# Mutating a minibinder against a DUF2971 domain-containing protein

The target was a DUF2971 domain-containing protein from Prevotellaceae.

Target sequence: MENNFSIPGLFYKYRSLENLERFLSIIIDRKLYGALYSEMNDPMEGYYKYDPKIEKELIKNIVNGKKKTYICSLSRSGNIGLMWTHYANENKGCCLEVEVTSKTWKEVEVEYSEKMPEIGKDTSVEEVLKTKAKMWSYEQETRFLSPEIDGTIKKRPQLTVRIKRILIGCNVDRTKKSYLEKIIKALDSDIEIVKMHKDDLDYGYIY

Starting binder sequence: DKFNPFDADDLLDYDGGSDEDKKKARKKLAKAFAAYLKDPTPETKAAVYRAFKRAIRKGPFGFEDIMQ

Co-folded model of the target and the binder:
């Protein structure tokens, strides 16, 4: 029976193993870090096809209203070929299969659209944060939104998780795979380790 | 620094520490890990766990810094 990389109720975090200490901290602390909303929006020049004044008003209310929202983005699938390439160091990284155990972060499924979103005065923060262009639908993204947090916070909020499996990329060399198995087992023996094969990866071909 | 949201855990800075503090923490980790592999008990497992936590806070490291 083939492995299932899209288990209902579970989520998938692709990442590099190059910052080994960061990988290990996730296992030890059982927490994933979130990005601040403004950090996600600024690099996307050329996506300003609608009235930028309305968008600026929404962003202003989020940032300058002393309230901040952090986002942890996870995929619904652990075998997406493009995700392994882009976010797991060309299959030299890993993918964490997690159960989200947080009771305060809101799960929001990303809505993919071919049309530019229409934004008005009554558009909520959540509505802004859940819409993405259809070209990104291969990511199968779900966003976990933190509670709105006072803009004076000193510690970045984190998403609590339980790690079920760690999928090790097919291009991770044999010696590193062996060492990873021993480290992971020493830190948490309940985590199942899966060594990915190239044939497990989904690049979107059908029949 | 701009971040891809799928890679947000790269946002954190480490505790400050001398190169000697980093080297000491990594040496203690290597010793604790070797002891655990030789004799896996609740005590040796706890020592590995503490040694990892200490080394992680001192700064970035890779496989070459801890593999023996």

All structures and binding outcomes here were predicted, with no laboratory measurement behind them.

## The binder's N-terminal loop

The first variant carried Asn4Trp, which put a large aromatic side chain where a small polar one had rested against the target's Tyr87. In this mutant, predicted binding to the target was preserved. Trp4 kept the Tyr87 contact and also reached the target's Asn41, while the binder's Asp10 formed a salt bridge with the target's Arg15. The added contacts brought no evident advantage, so the starting design remained the incumbent, the best design so far and the parent of the next variant.

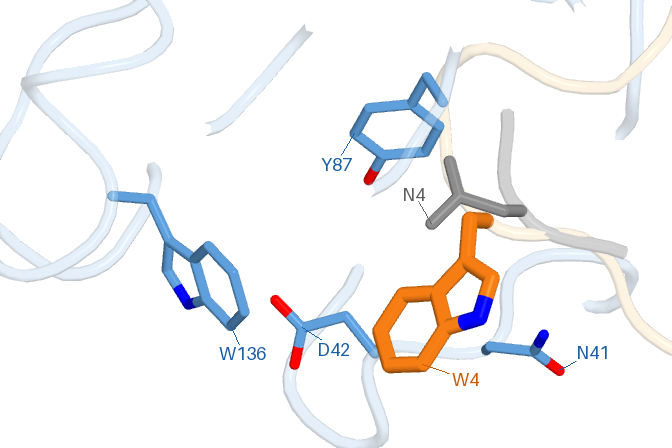
Asn4Trp, with the old side chain in gray, the new one in orange, and target residues Asn41, Asp42, Tyr87 and Trp136 in blue. These views use one predicted model apiece and draw its polar contacts as dashes; the text follows the consensus of the predictions, so the two can differ.

Phe6Leu + Asp9Glu altered two well-connected loop residues. Phe6 lay among the target's Ser73, Leu74, Met83, Tyr87, Glu139 and Glu141, with a backbone hydrogen bond to Lys13. Asp9 paired with the target's Arg15 and touched its Tyr33. In summary, the prediction was a neutral change, and the incumbent stayed. Leu6 retained only Ser73 and Tyr87, but the longer Glu9 formed salt bridges with both Lys13 and Arg15, touched the target's Ile26 and made a backbone hydrogen bond to its Arg22. A gain at one position may have offset a loss at the other.

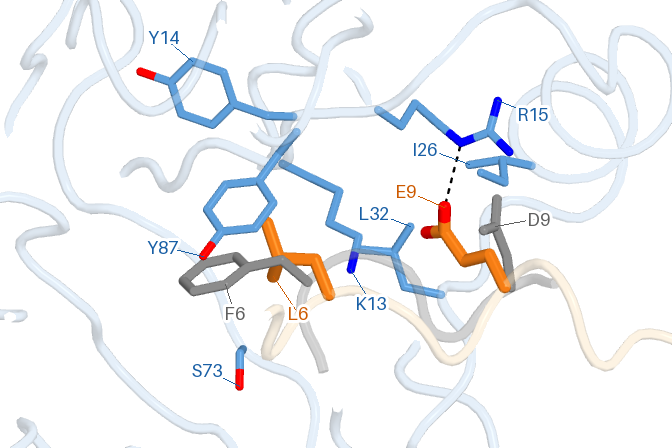
Phe6Leu + Asp9Glu, with target residues including Lys13, Arg15, Ile26, Ser73 and Tyr87.

Asn4Val + Tyr14Leu replaced the asparagine beside the target's Tyr87 and a tyrosine that lay against the target's Glu21 and Arg22, hydrogen bonding to the glutamate. As far as predicted binding went, the pair was detrimental and was dropped. Val4 found no lasting partner, Leu14 only grazed Glu21, and the binder's Ala8 slipped away from the target's Gly34 and Ala35. Both mutated sites lost contact, so this variant alone could not apportion the blame.

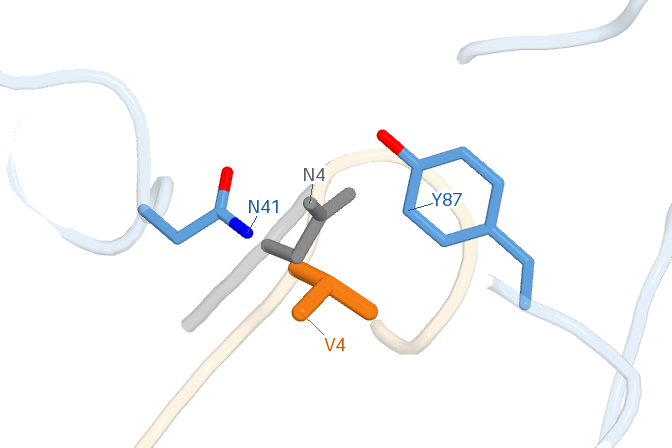
Asn4Val beside the target's Asn41 and Tyr87.

## Around the target's Glu21 and Arg22

Gly59Met added a side chain in the loop after the binder's second helix, where glycine had just brushed the target's Glu21. The change seemed to hurt badly in the prediction and was discarded. The variant could not be placed reliably on the target, leaving no contacts to interpret. Glycine permits backbone shapes that other residues resist, so methionine may have distorted the loop, or it may simply have lacked room.

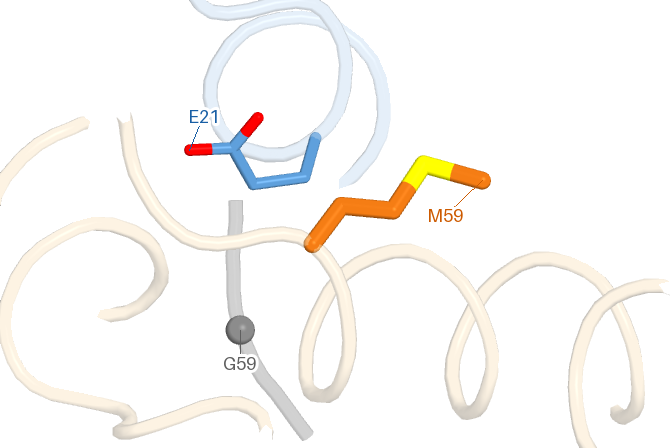
Gly59Met near the target's Glu21, with the variant overlaid on the incumbent's pose.

Phe3Tyr + Phe61Gly changed both ends of the binder. Phe3 touched the target's Glu39, while Phe61 covered the target's Leu20, Glu21 and Leu24 and made a backbone hydrogen bond to Glu21. With these mutations, affinity was expected to decrease sharply, and neither was kept. No dependable binding arrangement emerged. Stripping a whole hydrophobic side chain from position 61 seemed a likelier cause than adding a hydroxyl at position 3, although the two were not separated.

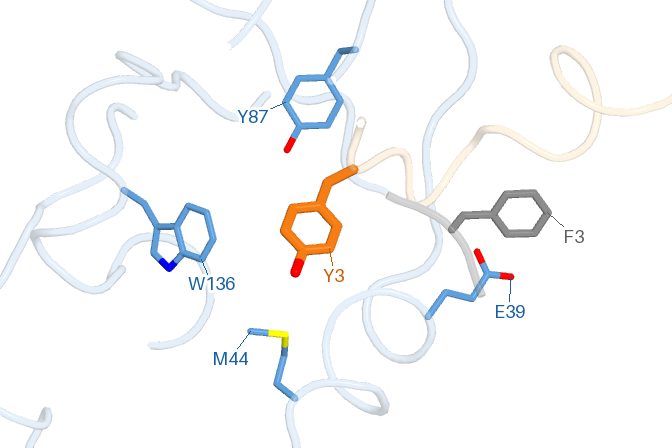
Phe3Tyr superimposed on the incumbent's pose, with the target's Glu39, Met44, Tyr87 and Trp136.

Tyr14Leu + Lys31Glu combined removal of the tyrosine facing the target's Glu21 and Arg22 with a charge reversal in the binder's first helix, where Lys31 had no persistent target contact. This mutant's modelled binding was diminished, and the incumbent held. Glu31 also stayed clear of the target, and Leu14 merely skimmed the tyrosine's former partners. New backbone hydrogen bonds from the binder's Asp9 and Leu12 to the target's Arg22 apparently did not compensate.

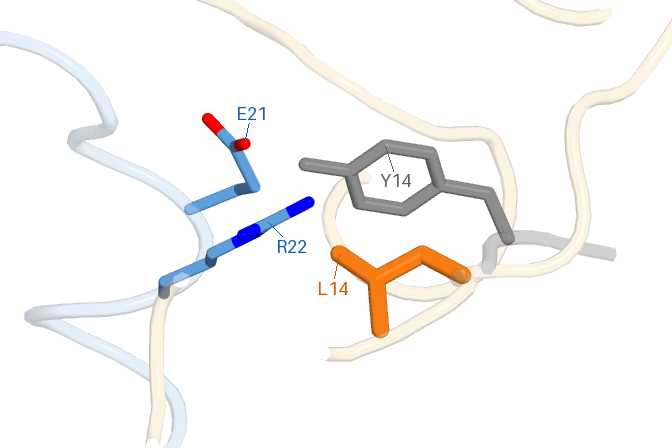
Tyr14Leu beside the target's Glu21 and Arg22.

Tyr14Phe + Ile56Ala removed the tyrosine's hydroxyl near the target's Glu21 and shortened a second-helix residue that touched the target's Glu21, Leu24 and Ser25. The computed result, in short, was a setback, and the pair was set aside. Phe14 made no sustained contact despite keeping the ring, and Ala56 reached only Glu21. The binder's Phe33 also lost the target's Tyr179 and Lys182. The hydroxyl may have held the ring in place, but reduced packing at position 56 could also have explained the decline.

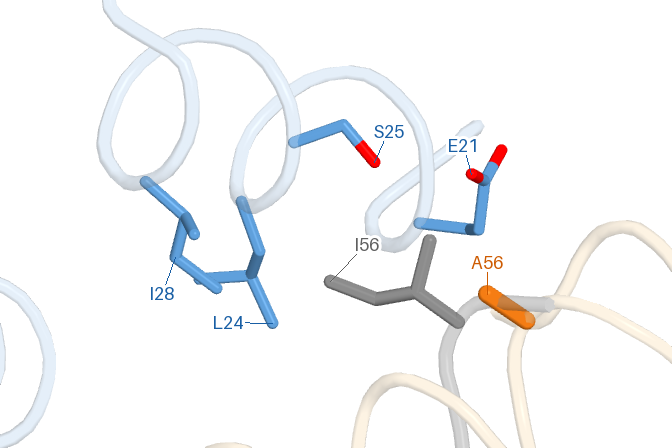
Ile56Ala with the target's Glu21, Leu24, Ser25 and Ile28.

Tyr14Leu was then made alone, isolating the residue that lay across the target's Glu21 and Arg22. For predicted target binding, the mutation was detrimental and was not retained. This time Leu14 rested against both residues, yet its side chain could not hydrogen bond to Glu21. Every variant lacking the binder's Tyr14 had lost that bond and fared worse, suggesting that this charged patch favored a polar partner over hydrophobic contact alone.

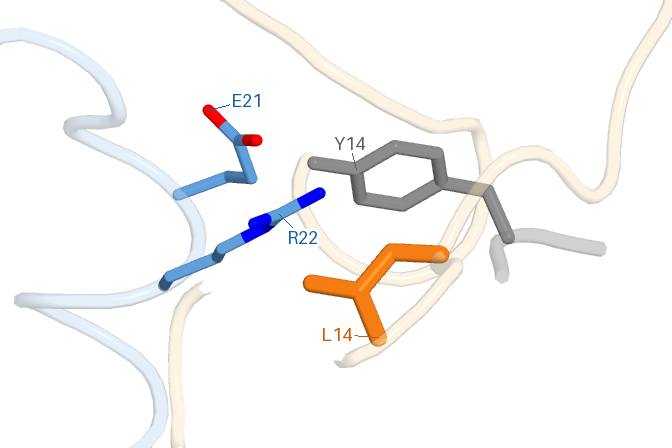
The single mutation Tyr14Leu, with the target's Glu21 and Arg22.

Leu12Arg put a long, positively charged side chain where leucine had leaned on the target's Arg22 and Tyr33. The change seemed to help predicted binding, and this variant became the incumbent. Arg12 kept the Tyr33 contact and added a salt bridge to the target's Asp29, packing against its Ser25 and a backbone hydrogen bond to its Arg22. Arginine probably suited the site because its hydrocarbon stem could pack as leucine had while its tip reached an acid. Nearby, the binder's Asp10 replaced Asp9 as the partner of the target's Arg15, although the Asp10 bridge had also appeared in variants that did not improve.

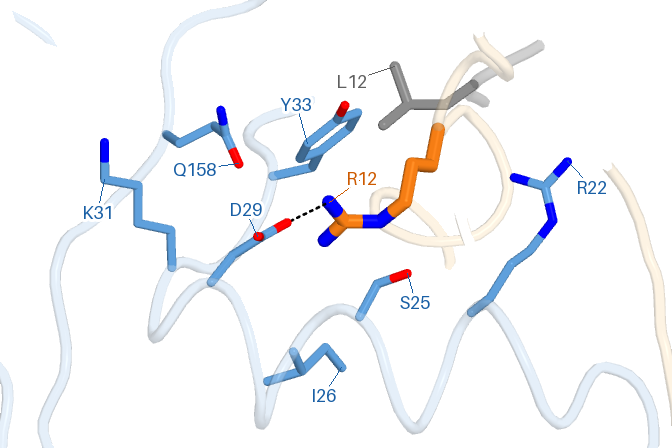
Leu12Arg among target residues including Arg22, Ser25, Asp29, Lys31 and Tyr33.

## Aromatic contacts and the binder's second helix

Phe6Trp + Phe61Leu, built on the Arg12 incumbent, enlarged one aromatic residue and made another aliphatic. Phe6 occupied the site lined by the target's Ser73, Leu74, Met83, Tyr87 and Glu139, and Phe61 lay over the target's Leu20, Glu21 and Leu24. With this pair, affinity was predicted to increase, and both mutations joined Arg12 in the new incumbent.

Trp6 retained the old contacts, extended to the target's Ser75 and Glu141, and hydrogen bonded to its Glu139. Leu61 touched only the target's Glu21, keeping the backbone hydrogen bond. Tryptophan offers a broader ring and an NH donor, a plausible match for a site mixing hydrophobic and acidic residues. Neither mutation was tested alone, however, so the credit belonged to the pair.

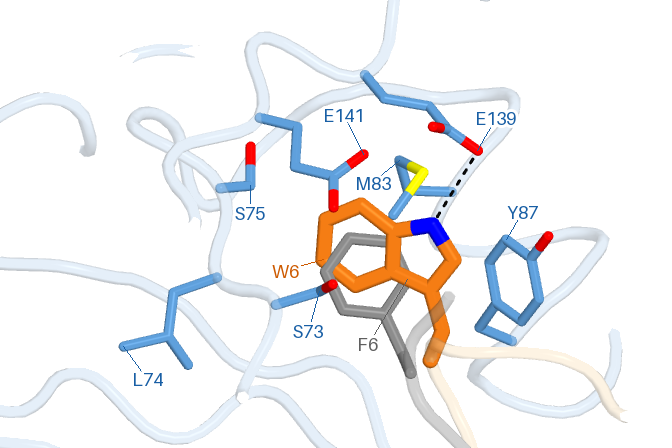
Phe6Trp with the target's Ser73, Leu74, Ser75, Met83, Tyr87, Glu139 and Glu141.

Phe52Arg introduced a charge into the second helix, where phenylalanine had nestled against the target's Leu24, Ile183 and Leu187. The mutant's computed binding was greatly diminished, and it was rejected. No trustworthy complex was obtained. Unlike position 12, this site had only hydrophobic partners, so arginine probably faced the cost of shedding water with no acid to pair with.

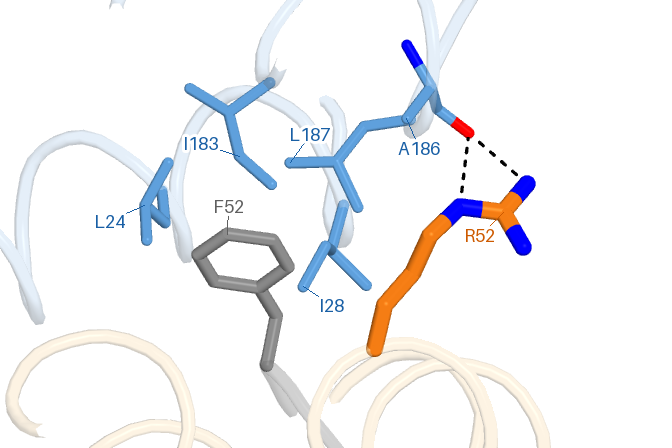
Phe52Arg with the target's Leu24, Ile28, Ile183, Ala186 and Leu187.

Lys45Glu reversed the charge of a second-helix residue that touched the target's Ala186 and hydrogen bonded to its Ser189. The prediction amounted to a neutral change, leaving the incumbent in place. Glu45 lost the hydrogen bond and scarcely reached Ala186. Elsewhere, the binder's Asp7 gained a salt bridge to the target's Arg15, and Trp6 lost its hydrogen bond to the target's Glu139. The lysine's contacts probably contributed little, though these distant shifts complicated the comparison.

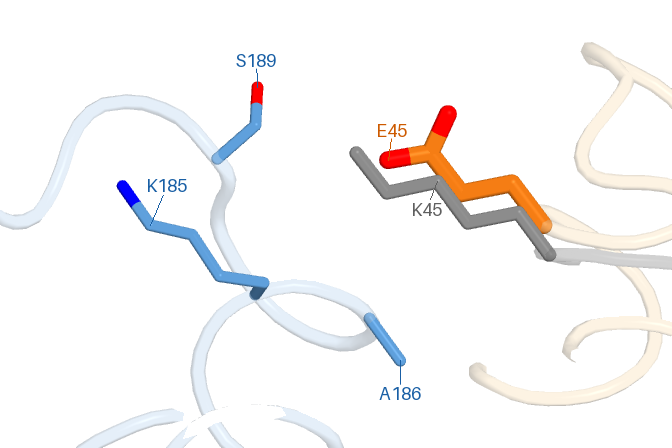
Lys45Glu near the target's Lys185, Ala186 and Ser189.

## The binder's terminal loops and helical face

Phe3Val + Ser18Thr exchanged the ring beside the target's Glu39 for a small branched side chain and altered a loop serine with no regular target partner. As far as modelled binding went, the pair was neutral and was not carried forward. Val3 formed backbone-to-backbone hydrogen bonds with the target's Glu39 and Asn41, while Thr18 remained uninvolved. Main-chain pairing may have stood in for the ring's packing.

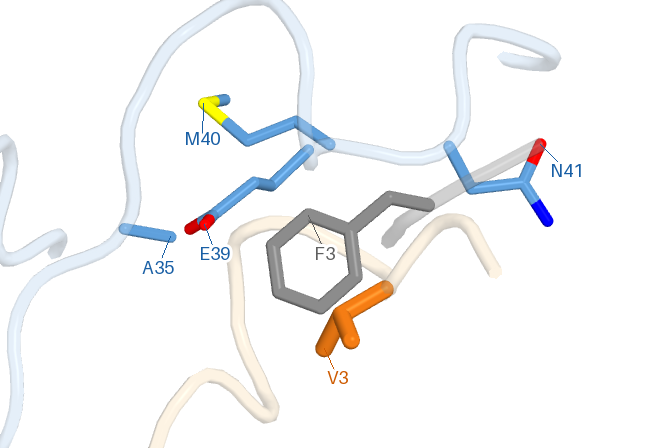
Phe3Val with the target's Ala35, Glu39, Met40 and Asn41.

Asp1Glu + Tyr49Arg changed the binder's first residue, which had no stable target contact, and a second-helix tyrosine that touched the target's Ile28 and Leu187 and hydrogen bonded to the Ile28 backbone. The change seemed to do little to predicted binding, so the incumbent stood. Arg49 still lay against Ile28 and bonded to the backbones of both target residues, but it came close to the target's positively charged Arg30. Repulsion may have cancelled the benefit of the added hydrogen bonding.

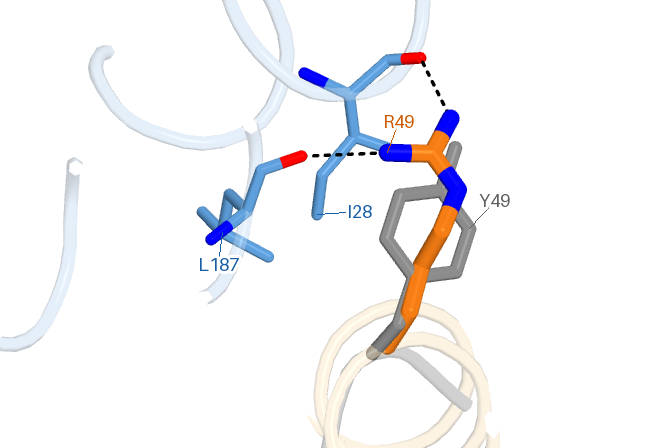
Tyr49Arg beside the target's Ile28 and Leu187.

Asp1Glu + Phe3Val brought two earlier mutations together, at the unengaged first residue and at the ring touching the target's Glu39. With this combination, affinity was expected to stay put, and the incumbent was unchanged. Glu1 made only glancing contact with Glu39, and Val3 again paired its backbone with the target's Glu39 and Asn41. The repeated result supported the idea that position 3 did not need an aromatic side chain.

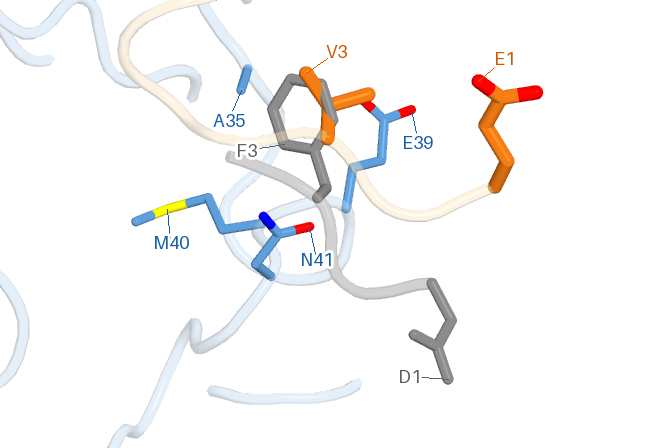
Asp1Glu + Phe3Val with the target's Ala35, Glu39, Met40 and Asn41.

Leu61Lys placed a positive charge where leucine had touched the target's Glu21 and bonded to it through the backbone. In this mutant, predicted binding was severely diminished, and leucine stayed. The complex was too uncertain to reveal new contacts. Although lysine can pair with glutamate, the original Phe61 had also touched the target's Leu20 and Leu24. A need for hydrophobic character would fit all the residues tried here: phenylalanine and leucine were accommodated, whereas the glycine and lysine variants fared very poorly.

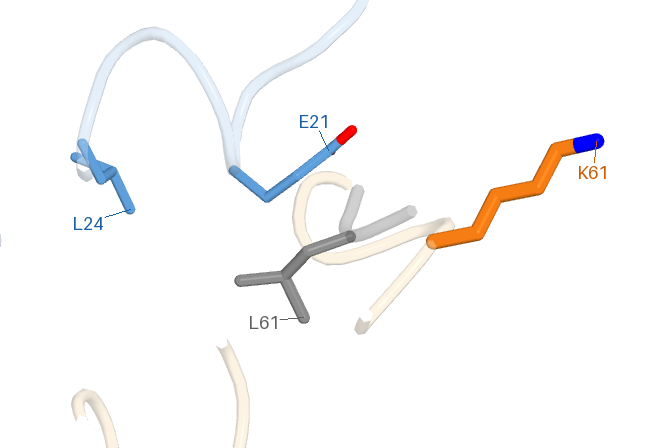
Leu61Lys overlaid on the incumbent's pose, with the target's Glu21 and Leu24.

Phe33Leu + Ile56Asn altered both binder helices. Phe33 lay against the target's Tyr179, Lys182 and Ile183, and Ile56 against the target's Glu21, Ser25 and Ile28. In sum, the prediction was a major setback, and the pair was discarded. The binder had no convincing placement on the target. Shrinking one hydrophobic residue and making another polar may have weakened the helical face, though their separate effects remained unknown.

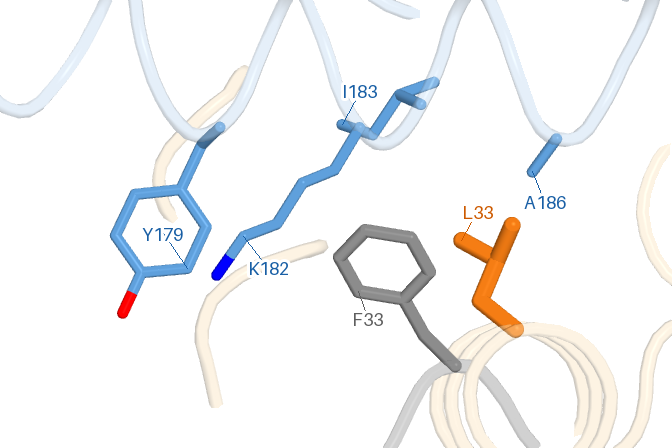
Phe33Leu with the target's Tyr179, Lys182, Ile183 and Ala186.

## The interface as a whole

The best design overall carried Phe6Trp + Leu12Arg + Phe61Leu. It was predicted to bind far better than the starting design, and its interface was modelled with confidence.

Final binder sequence: DKFNPWDADDLRDYDGGSDEDKKKARKKLAKAFAAYLKDPTPETKAAVYRAFKRAIRKGPLGFEDIMQ

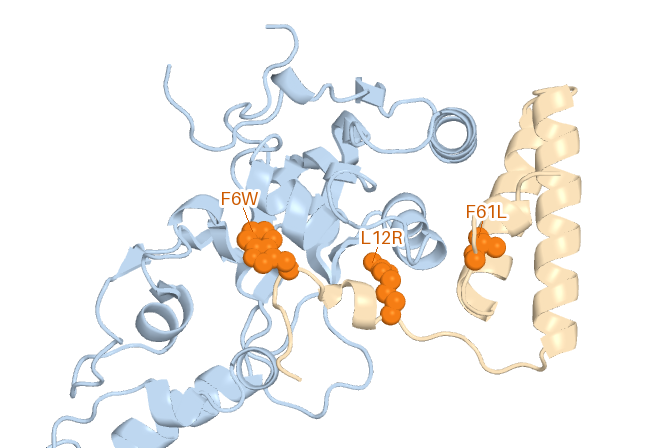
The final complex, with the target in pale blue, the binder in pale orange, and side chains that differ from the start as orange spheres.

In the binder's N-terminal loop, the predictions favored side chains that combined packing with a polar bond to a target acid: Arg12 with Asp29, Tyr14 with Glu21, and Trp6, introduced alongside Leu61, with Glu139. An acidic binder residue at position 9 or 10 repeatedly paired with the target's Arg15.

Across the binder's helices and C-terminal loop, they favored hydrophobic side chains, most clearly Phe52 and leucine or phenylalanine at position 61, and probably Phe33 and Ile56. The binder's Phe63, Ile66 and Met67 extended this surface against the target's Tyr179 and Ile183 but were never varied. Binder positions 1, 3, 4, 18, 45 and 49 each tolerated a substitution without predicted gain.

The predictions argued against putting a positive charge at binder position 52 or 61, replacing Gly59 with a bulky residue, or giving up Tyr14's hydrogen bond. On the less direct evidence of paired mutations, they also disfavored glycine at position 61 and a small or polar side chain at position 56.